Scientist: The target is cell division protein SepF from Pelotomaculum thermopropionicum: MAFKLVDKVLSFMGFEEEVVEEEEKRARDEIVEEQPWQRKKEKDRGAVLSLHAQRQVRVVVVEPRAFDEVQGIADNLKNRRPVIVNLEQAEPDLAKRIVDFISGATYALNGSLQKVGSGIFLFVPNNMDIASDLKDPQKEKGIFTWMRS

The starting design is a 94-residue minibinder: GYLRFIIDVLLKSMNLEPGVRYKATVKLFNADDDDRFLAENSAEFTAKDKVVTVPVLAKLDRPVRKLGIGLVIRYAGDDERPPIVKVGDRLIPN

Backbone model:
Amino acid sequence: MAFKLVDKVLSFMGFEEEVVEEEEKRARDEIVEEQPWQRKKEKDRGAVLSLHAQRQVRVVVVEPRAFDEVQGIADNLKNRRPVIVNLEQAEPDLAKRIVDFISGATYALNGSLQKVGSGIFLFVPNNMDIASDLKDPQKEKGIFTWMRS
Amino acid sequence: GYLRFIIDVLLKSMNLEPGVRYKATVKLFNADDDDRFLAENSAEFTAKDKVVTVPVLAKLDRPVRKLGIGLVIRYAGDDERPPIVKVGDRLIPN
């Protein structure tokens, strides 16, 4: 019966075909008839698939103009989305209220925050940690040098 | 090994001008190695877009625990104008 065979094949092939295709199939292969000295590369390709890391991060950039936008910002943190809040154009009293609210919400969600520019704040959810220290001599190097240029 | 980092930038409440092209650039750095540059990519967008997706593929010769991430949003094709957003930090994903 075709449906019964297809179910078995899909269940079985879900692992073997996909693995086999990834193992050797780039369009360029195939079959490139792998040369013996490149067998390590095939094993590394199998291990490379297990070593490949794919991260999808949904970053939210907001420029809030009213206090009632803080709920949406906090909701993004609940959904594991980092938020960059640009308050450069916000009135000072509004900016303070927004920062105070989101800082409290971030603390309650076990997240972290850091000022990353003049009037610009980064809030991260609890699946990330901010690894910069303002007292760290490395703050004058690398990404912070690039950011200031 | 490779790290494929796909960043979707949600452009909520940004005051974007109609008919203007913008560019989002994502840069990745190895913060375990003095912020050694790893990779960057850019994608253009307009005020009609609600999300810009920037896939970044970094080749890794060693595991990276601390990742430096930079984001720039600017006017496309006009490097003399200051960026609208230019921020970055070092993060440890858990």

Where does it sit?

Colleague: All structures and binding effects here are computed, not measured. The binder's first strand pairs backbone to backbone with the target strand around Arg55 to Val61. Its sixth strand runs along target Asp129 to Ala131, and several binder side chains meet target Ile143 and Trp146.

Scientist: Call the best design so far the parent. Will N94Q let it engage the target more strongly?

Colleague: No, less strongly, the predictions say. The binder's terminal Asn94 touches target Asn127 and shares a backbone hydrogen bond with it. The longer Gln94 finds no stable partner, and the pose shifts.

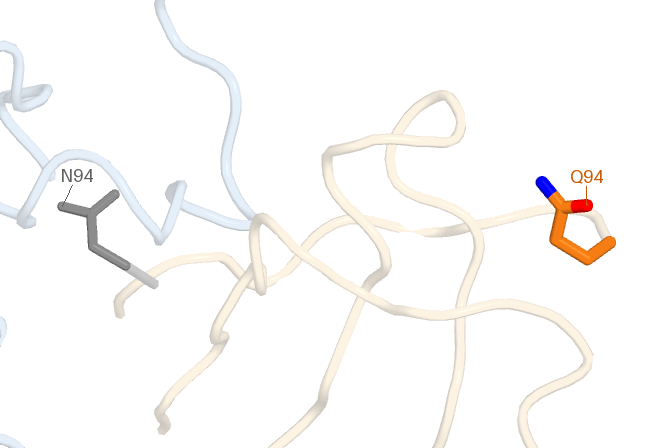
N94Q, with the old side chain gray and the new one orange; target residues, blue in close-ups, are too distant to appear here. Each close-up shows one of several predicted models, with close polar atoms joined by dashes; a bond that most other predictions lack is treated as absent in the text.

Scientist: Is D8K likely to make the binder stickier?

Colleague: No, it is predicted to be far less sticky. Binder Asp8, in the first strand, forms a salt bridge with target Arg58 and a hydrogen bond with target Gln56. The variant has no reliable pose, plausibly because lysine puts like charges together.

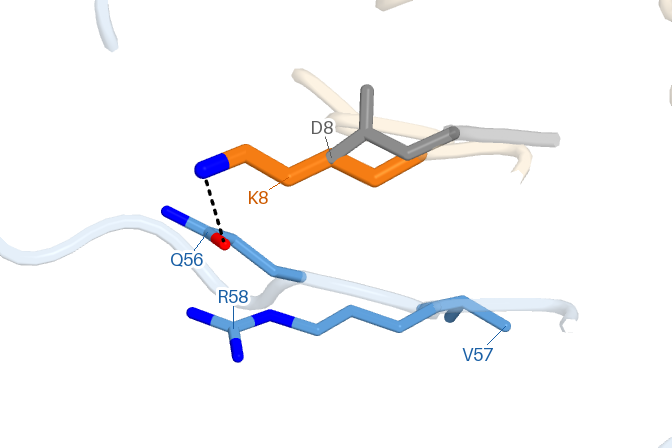
D8K with target Gln56, Val57 and Arg58.

Scientist: Any binding benefit from F5M?

Colleague: None, it's a predicted liability. Phe5, in the binder's first strand, rests against target Arg55 and Val57, while Met5 keeps only Arg55 in a shifted pose. A rigid ring may cover that surface better than a flexible chain.

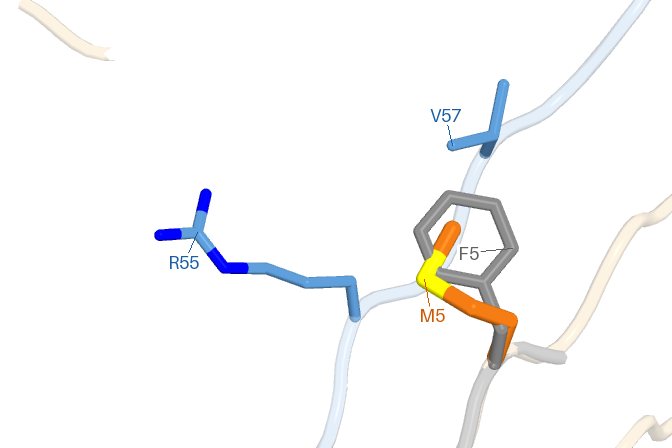
F5M with target Arg55 and Val57.

Scientist: Does the I84N variant lose or gain affinity relative to the parent?

Colleague: Neither, as modelled, so it isn't kept. Binder Ile84, in the sixth strand, only grazes target Glu63, Asn86 and Glu88. Asn84 makes a backbone hydrogen bond to target Asn86, while other contacts come and go.

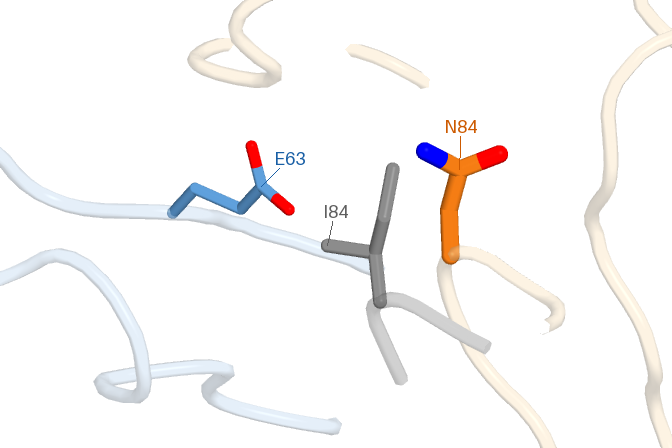
Binder change I84N with target Glu63.

Scientist: Will K27R let the binder engage more strongly?

Colleague: No, far less strongly, by prediction. Lys27, in the binder's second strand, lies against target Trp146. Arginine preserves the charge, yet no dependable pose emerges. The contacts don't explain so large a drop.

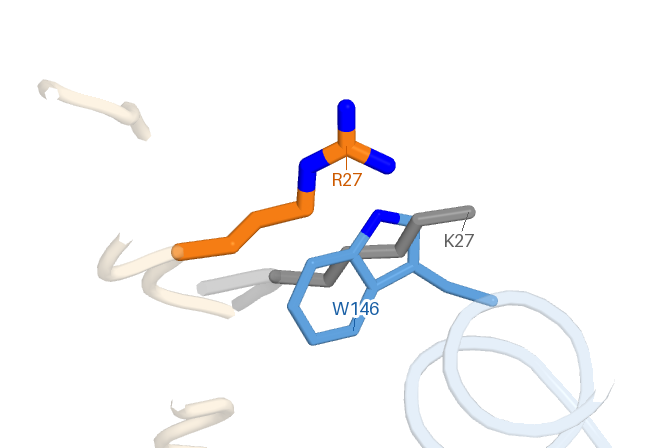
K27R with target Trp146.

Scientist: Is S13N together with K27R likely to make it stickier?

Colleague: Yes, stickier in the predictions, and this becomes the parent. In a binder loop, Ser13 hydrogen-bonds to the backbone of target Glu63, whereas Asn13 bonds to target Glu69 and, through its backbone, Arg65. The pose shifts, and binder Arg27 has no lasting contact. Since K27R alone fares badly, S13N accounts for the recovery, perhaps by anchoring the loop.

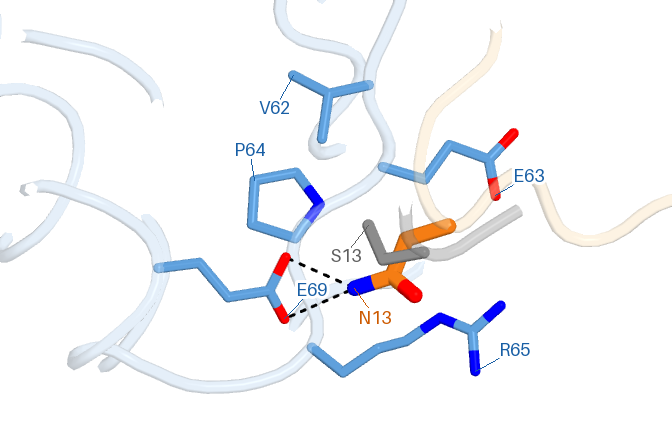
S13N with target Glu63, Arg65 and Glu69.

Scientist: Any binding benefit from R27K, V51K and K86V together?

Colleague: None, they're a large predicted liability, with no trustworthy pose. In the parent's strands, Arg27 and Val51 lack consistent target contacts, and Lys86 just brushes target Val116. Such sparse contacts leave the loss unexplained.

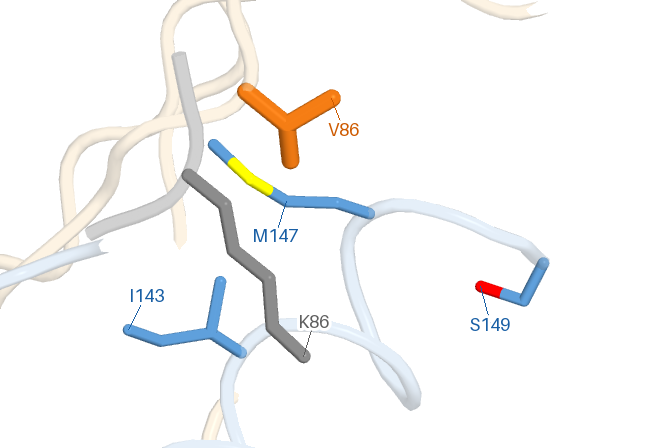
K86V with target Ile143, Met147 and Ser149.

Scientist: Does a trial of I6H, V72F and G88S lose or gain affinity?

Colleague: It loses a great deal of predicted affinity and can't be placed reliably. Binder Ile6 pairs with the backbone of target Arg55 and Val57 and touches Gln54 and Gln56, while binder Val72 and Gly88 have no regular partners. Histidine might disturb that pairing, but any of these changes could be responsible.

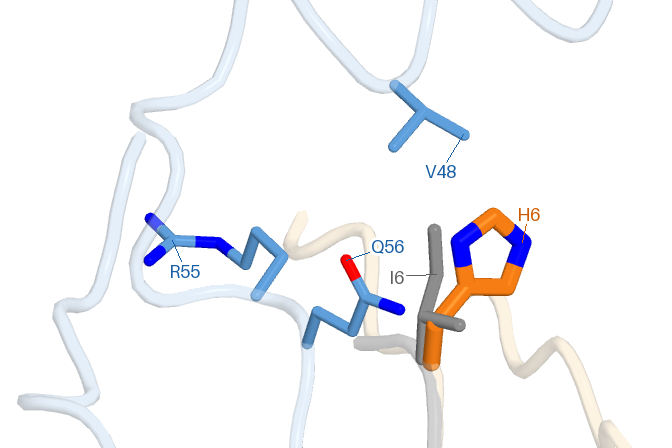
I6H with target Val48, Arg55 and Gln56.

Scientist: Will R27W with I73Q strengthen engagement?

Colleague: No, computed binding is much weaker, in a different pose. Binder Trp27 reaches target Val6 and Met13, where Arg27 holds nothing steadily. In the binder's fifth strand, Gln73 gives up the contact of Ile73 with target Val61. A polar amide may suit that greasy spot poorly, though neither change is tested alone.

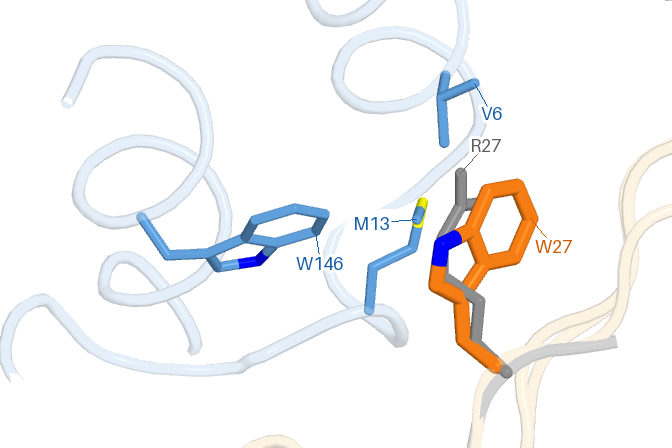
R27W with target Val6, Met13 and Trp146.

Scientist: Are R65S and L71W likely to make the binder stickier?

Colleague: No, predicted binding is about unchanged, so the parent stays. Binder loop position 65 has no settled contact either way. In the binder's fifth strand, Trp71 presses on target Val61 and Ile84, which Leu71 only skims. The shifted pose also costs binder Asp8 its hydrogen bond to target Gln56, so gains and losses may cancel.

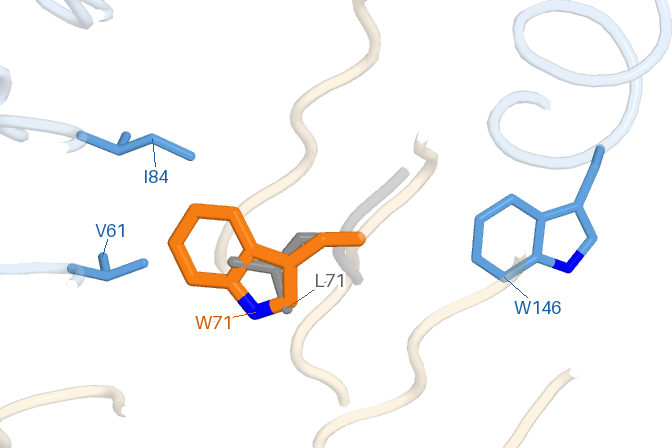
L71W with target Val61, Ile84 and Trp146.

Scientist: Any benefit from D8W, M14F and R27M?

Colleague: None, they're a severe liability in the predictions, leaving no credible pose. Tryptophan cannot replace the salt bridge from binder Asp8 to target Arg58, a plausible cause that also fits D8K. However, the trial also replaces binder Met14, which lies along target Val61 to Glu63, and the unengaged binder Arg27, so the blame is uncertain.

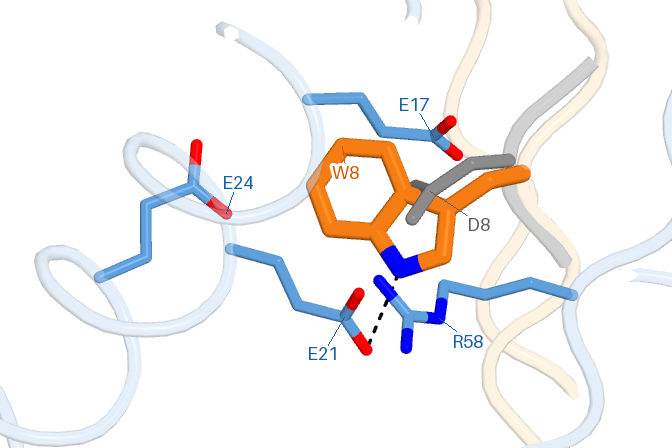
D8W with target Glu17, Glu21, Glu24 and Arg58.

Scientist: Does P93L lose or gain affinity against the parent?

Colleague: It gains predicted affinity and becomes the parent. Pro93, in the binder's tail, has no persistent contact, while Leu93 settles against target Arg55 and Met128, probably helped by its longer nonpolar reach. The pose shifts, and binder Ile92 and Asn94 add contacts with target Asp129.

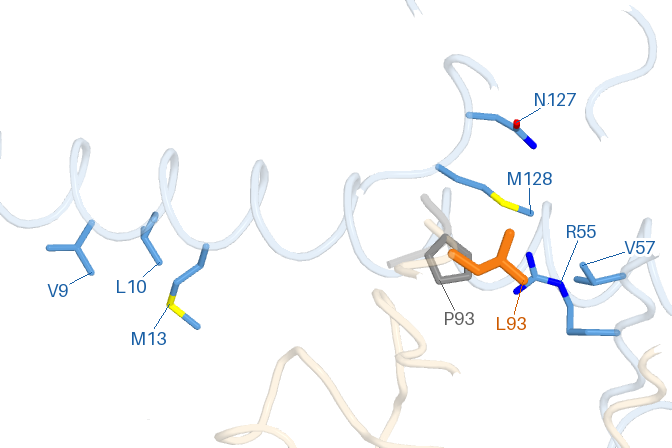
P93L with target residues including Arg55, Val57, Asn127 and Met128.

Scientist: Will V9Y, D35W and V87Y let it engage more strongly?

Colleague: No, about as strongly, as modelled, so they aren't carried forward. Binder Val9 and Asp35 hardly reach the target, and binder Val87 touches target Ile84. In the shifted pose, Tyr9 meets target Val61 and hydrogen-bonds to Glu63, Trp35 meets target Glu140 and Ile143, and Tyr87 covers target Val61, Ile84 and Ile120 while bonding to Asn86. Contacts lost along the binder's first strand may offset these additions.

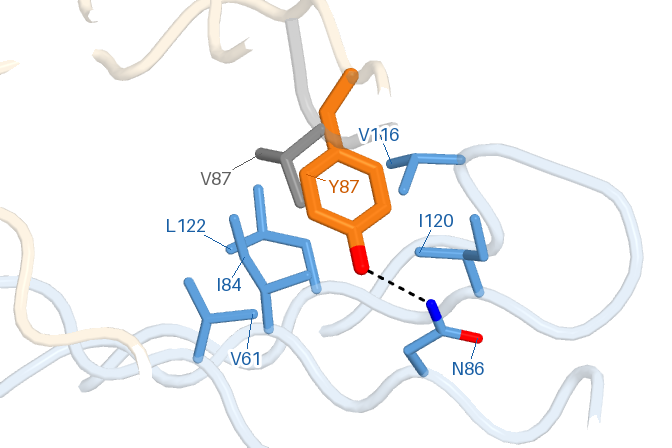
V87Y with target residues including Val61, Ile84, Asn86 and Ile120.

Scientist: Are R4L, I7V and D89F likely to make it stickier?

Colleague: Yes, it is expected to be stickier, and this becomes the parent. Binder Arg4 pairs with the backbone of target Ala53 and Arg55, but Leu4 pairs with Arg55 and Val57, so the strand slides along. Binder Val7 loosens the contact Ile7 has with target Val59. In the binder's sixth strand, Phe89 replaces a scarcely engaged aspartate and nestles against target Ile84 and Leu122. Covering that hydrophobic patch plausibly helps, but the credit belongs to the set.

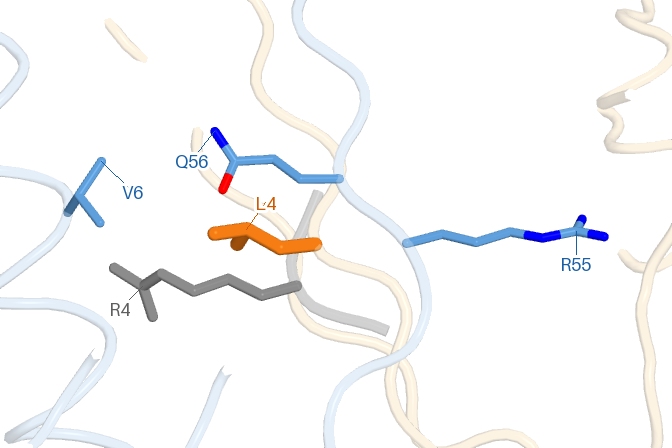
R4L with target Val6, Arg55 and Gln56.

Scientist: Any binding benefit from D35Y, K86Y and R90M?

Colleague: No predicted benefit and no harm, so the parent stands. Binder Asp35 is marginal to the interface, whereas Tyr35 meets target Lys139 and Trp146. Binder Tyr86 touches target Met147, as Lys86 does, but hydrogen-bonds to target Phe144 and Arg148 instead. Binder Met90 keeps the backbone bond to target Ala131 but gives up arginine's salt bridge to Asp133, possibly balancing the gains.

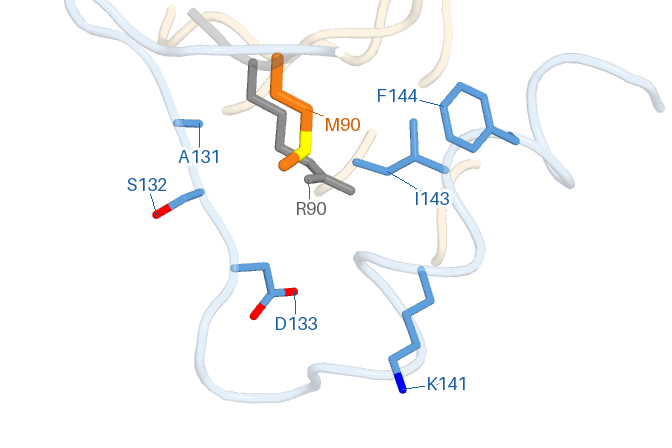
R90M with target residues including Ala131, Ser132 and Asp133.

Scientist: Which design is best overall?

Colleague: The one carrying R4L, I7V, S13N, K27R, D89F and P93L. It is predicted to bind far better than the start, with a confidently modelled interface: GYLLFIVDVLLKNMNLEPGVRYKATVRLFNADDDDRFLAENSAEFTAKDKVVTVPVLAKLDRPVRKLGIGLVIRYAGDDERPPIVKVGFRLILN

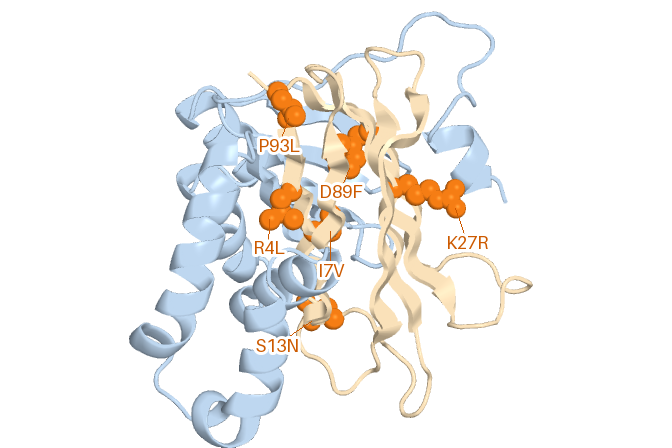
The whole final complex, with the target pale blue, the binder pale orange and side chains that differ from the start as orange spheres.

Scientist: So what does this target want from a binder?

Colleague: The predictions favor backbone pairing on two fronts: binder residues 2 to 10 along target Gln54 to Val61, and binder Arg90 and Ile92 along target Ala131 and Asp129. On the binder, they favor aromatic Phe5 over target valines, acidic Asp8 opposite target Arg58, and polar Asn13 near target Glu69, at least alongside binder Arg27. Nonpolar Leu93 is favored when introduced, though it has no steady contact in the final pose. Leu4, Val7 and Phe89 are favored as a group, with the ring on target Ile84 and Leu122.

They argue against a positive charge at binder position 8, and perhaps bulk there, and against Met5, Gln94, or Arg27 without Asn13. Extra aromatic rings often add contacts without improving predicted binding, so a change is best judged by its effect on the whole interface.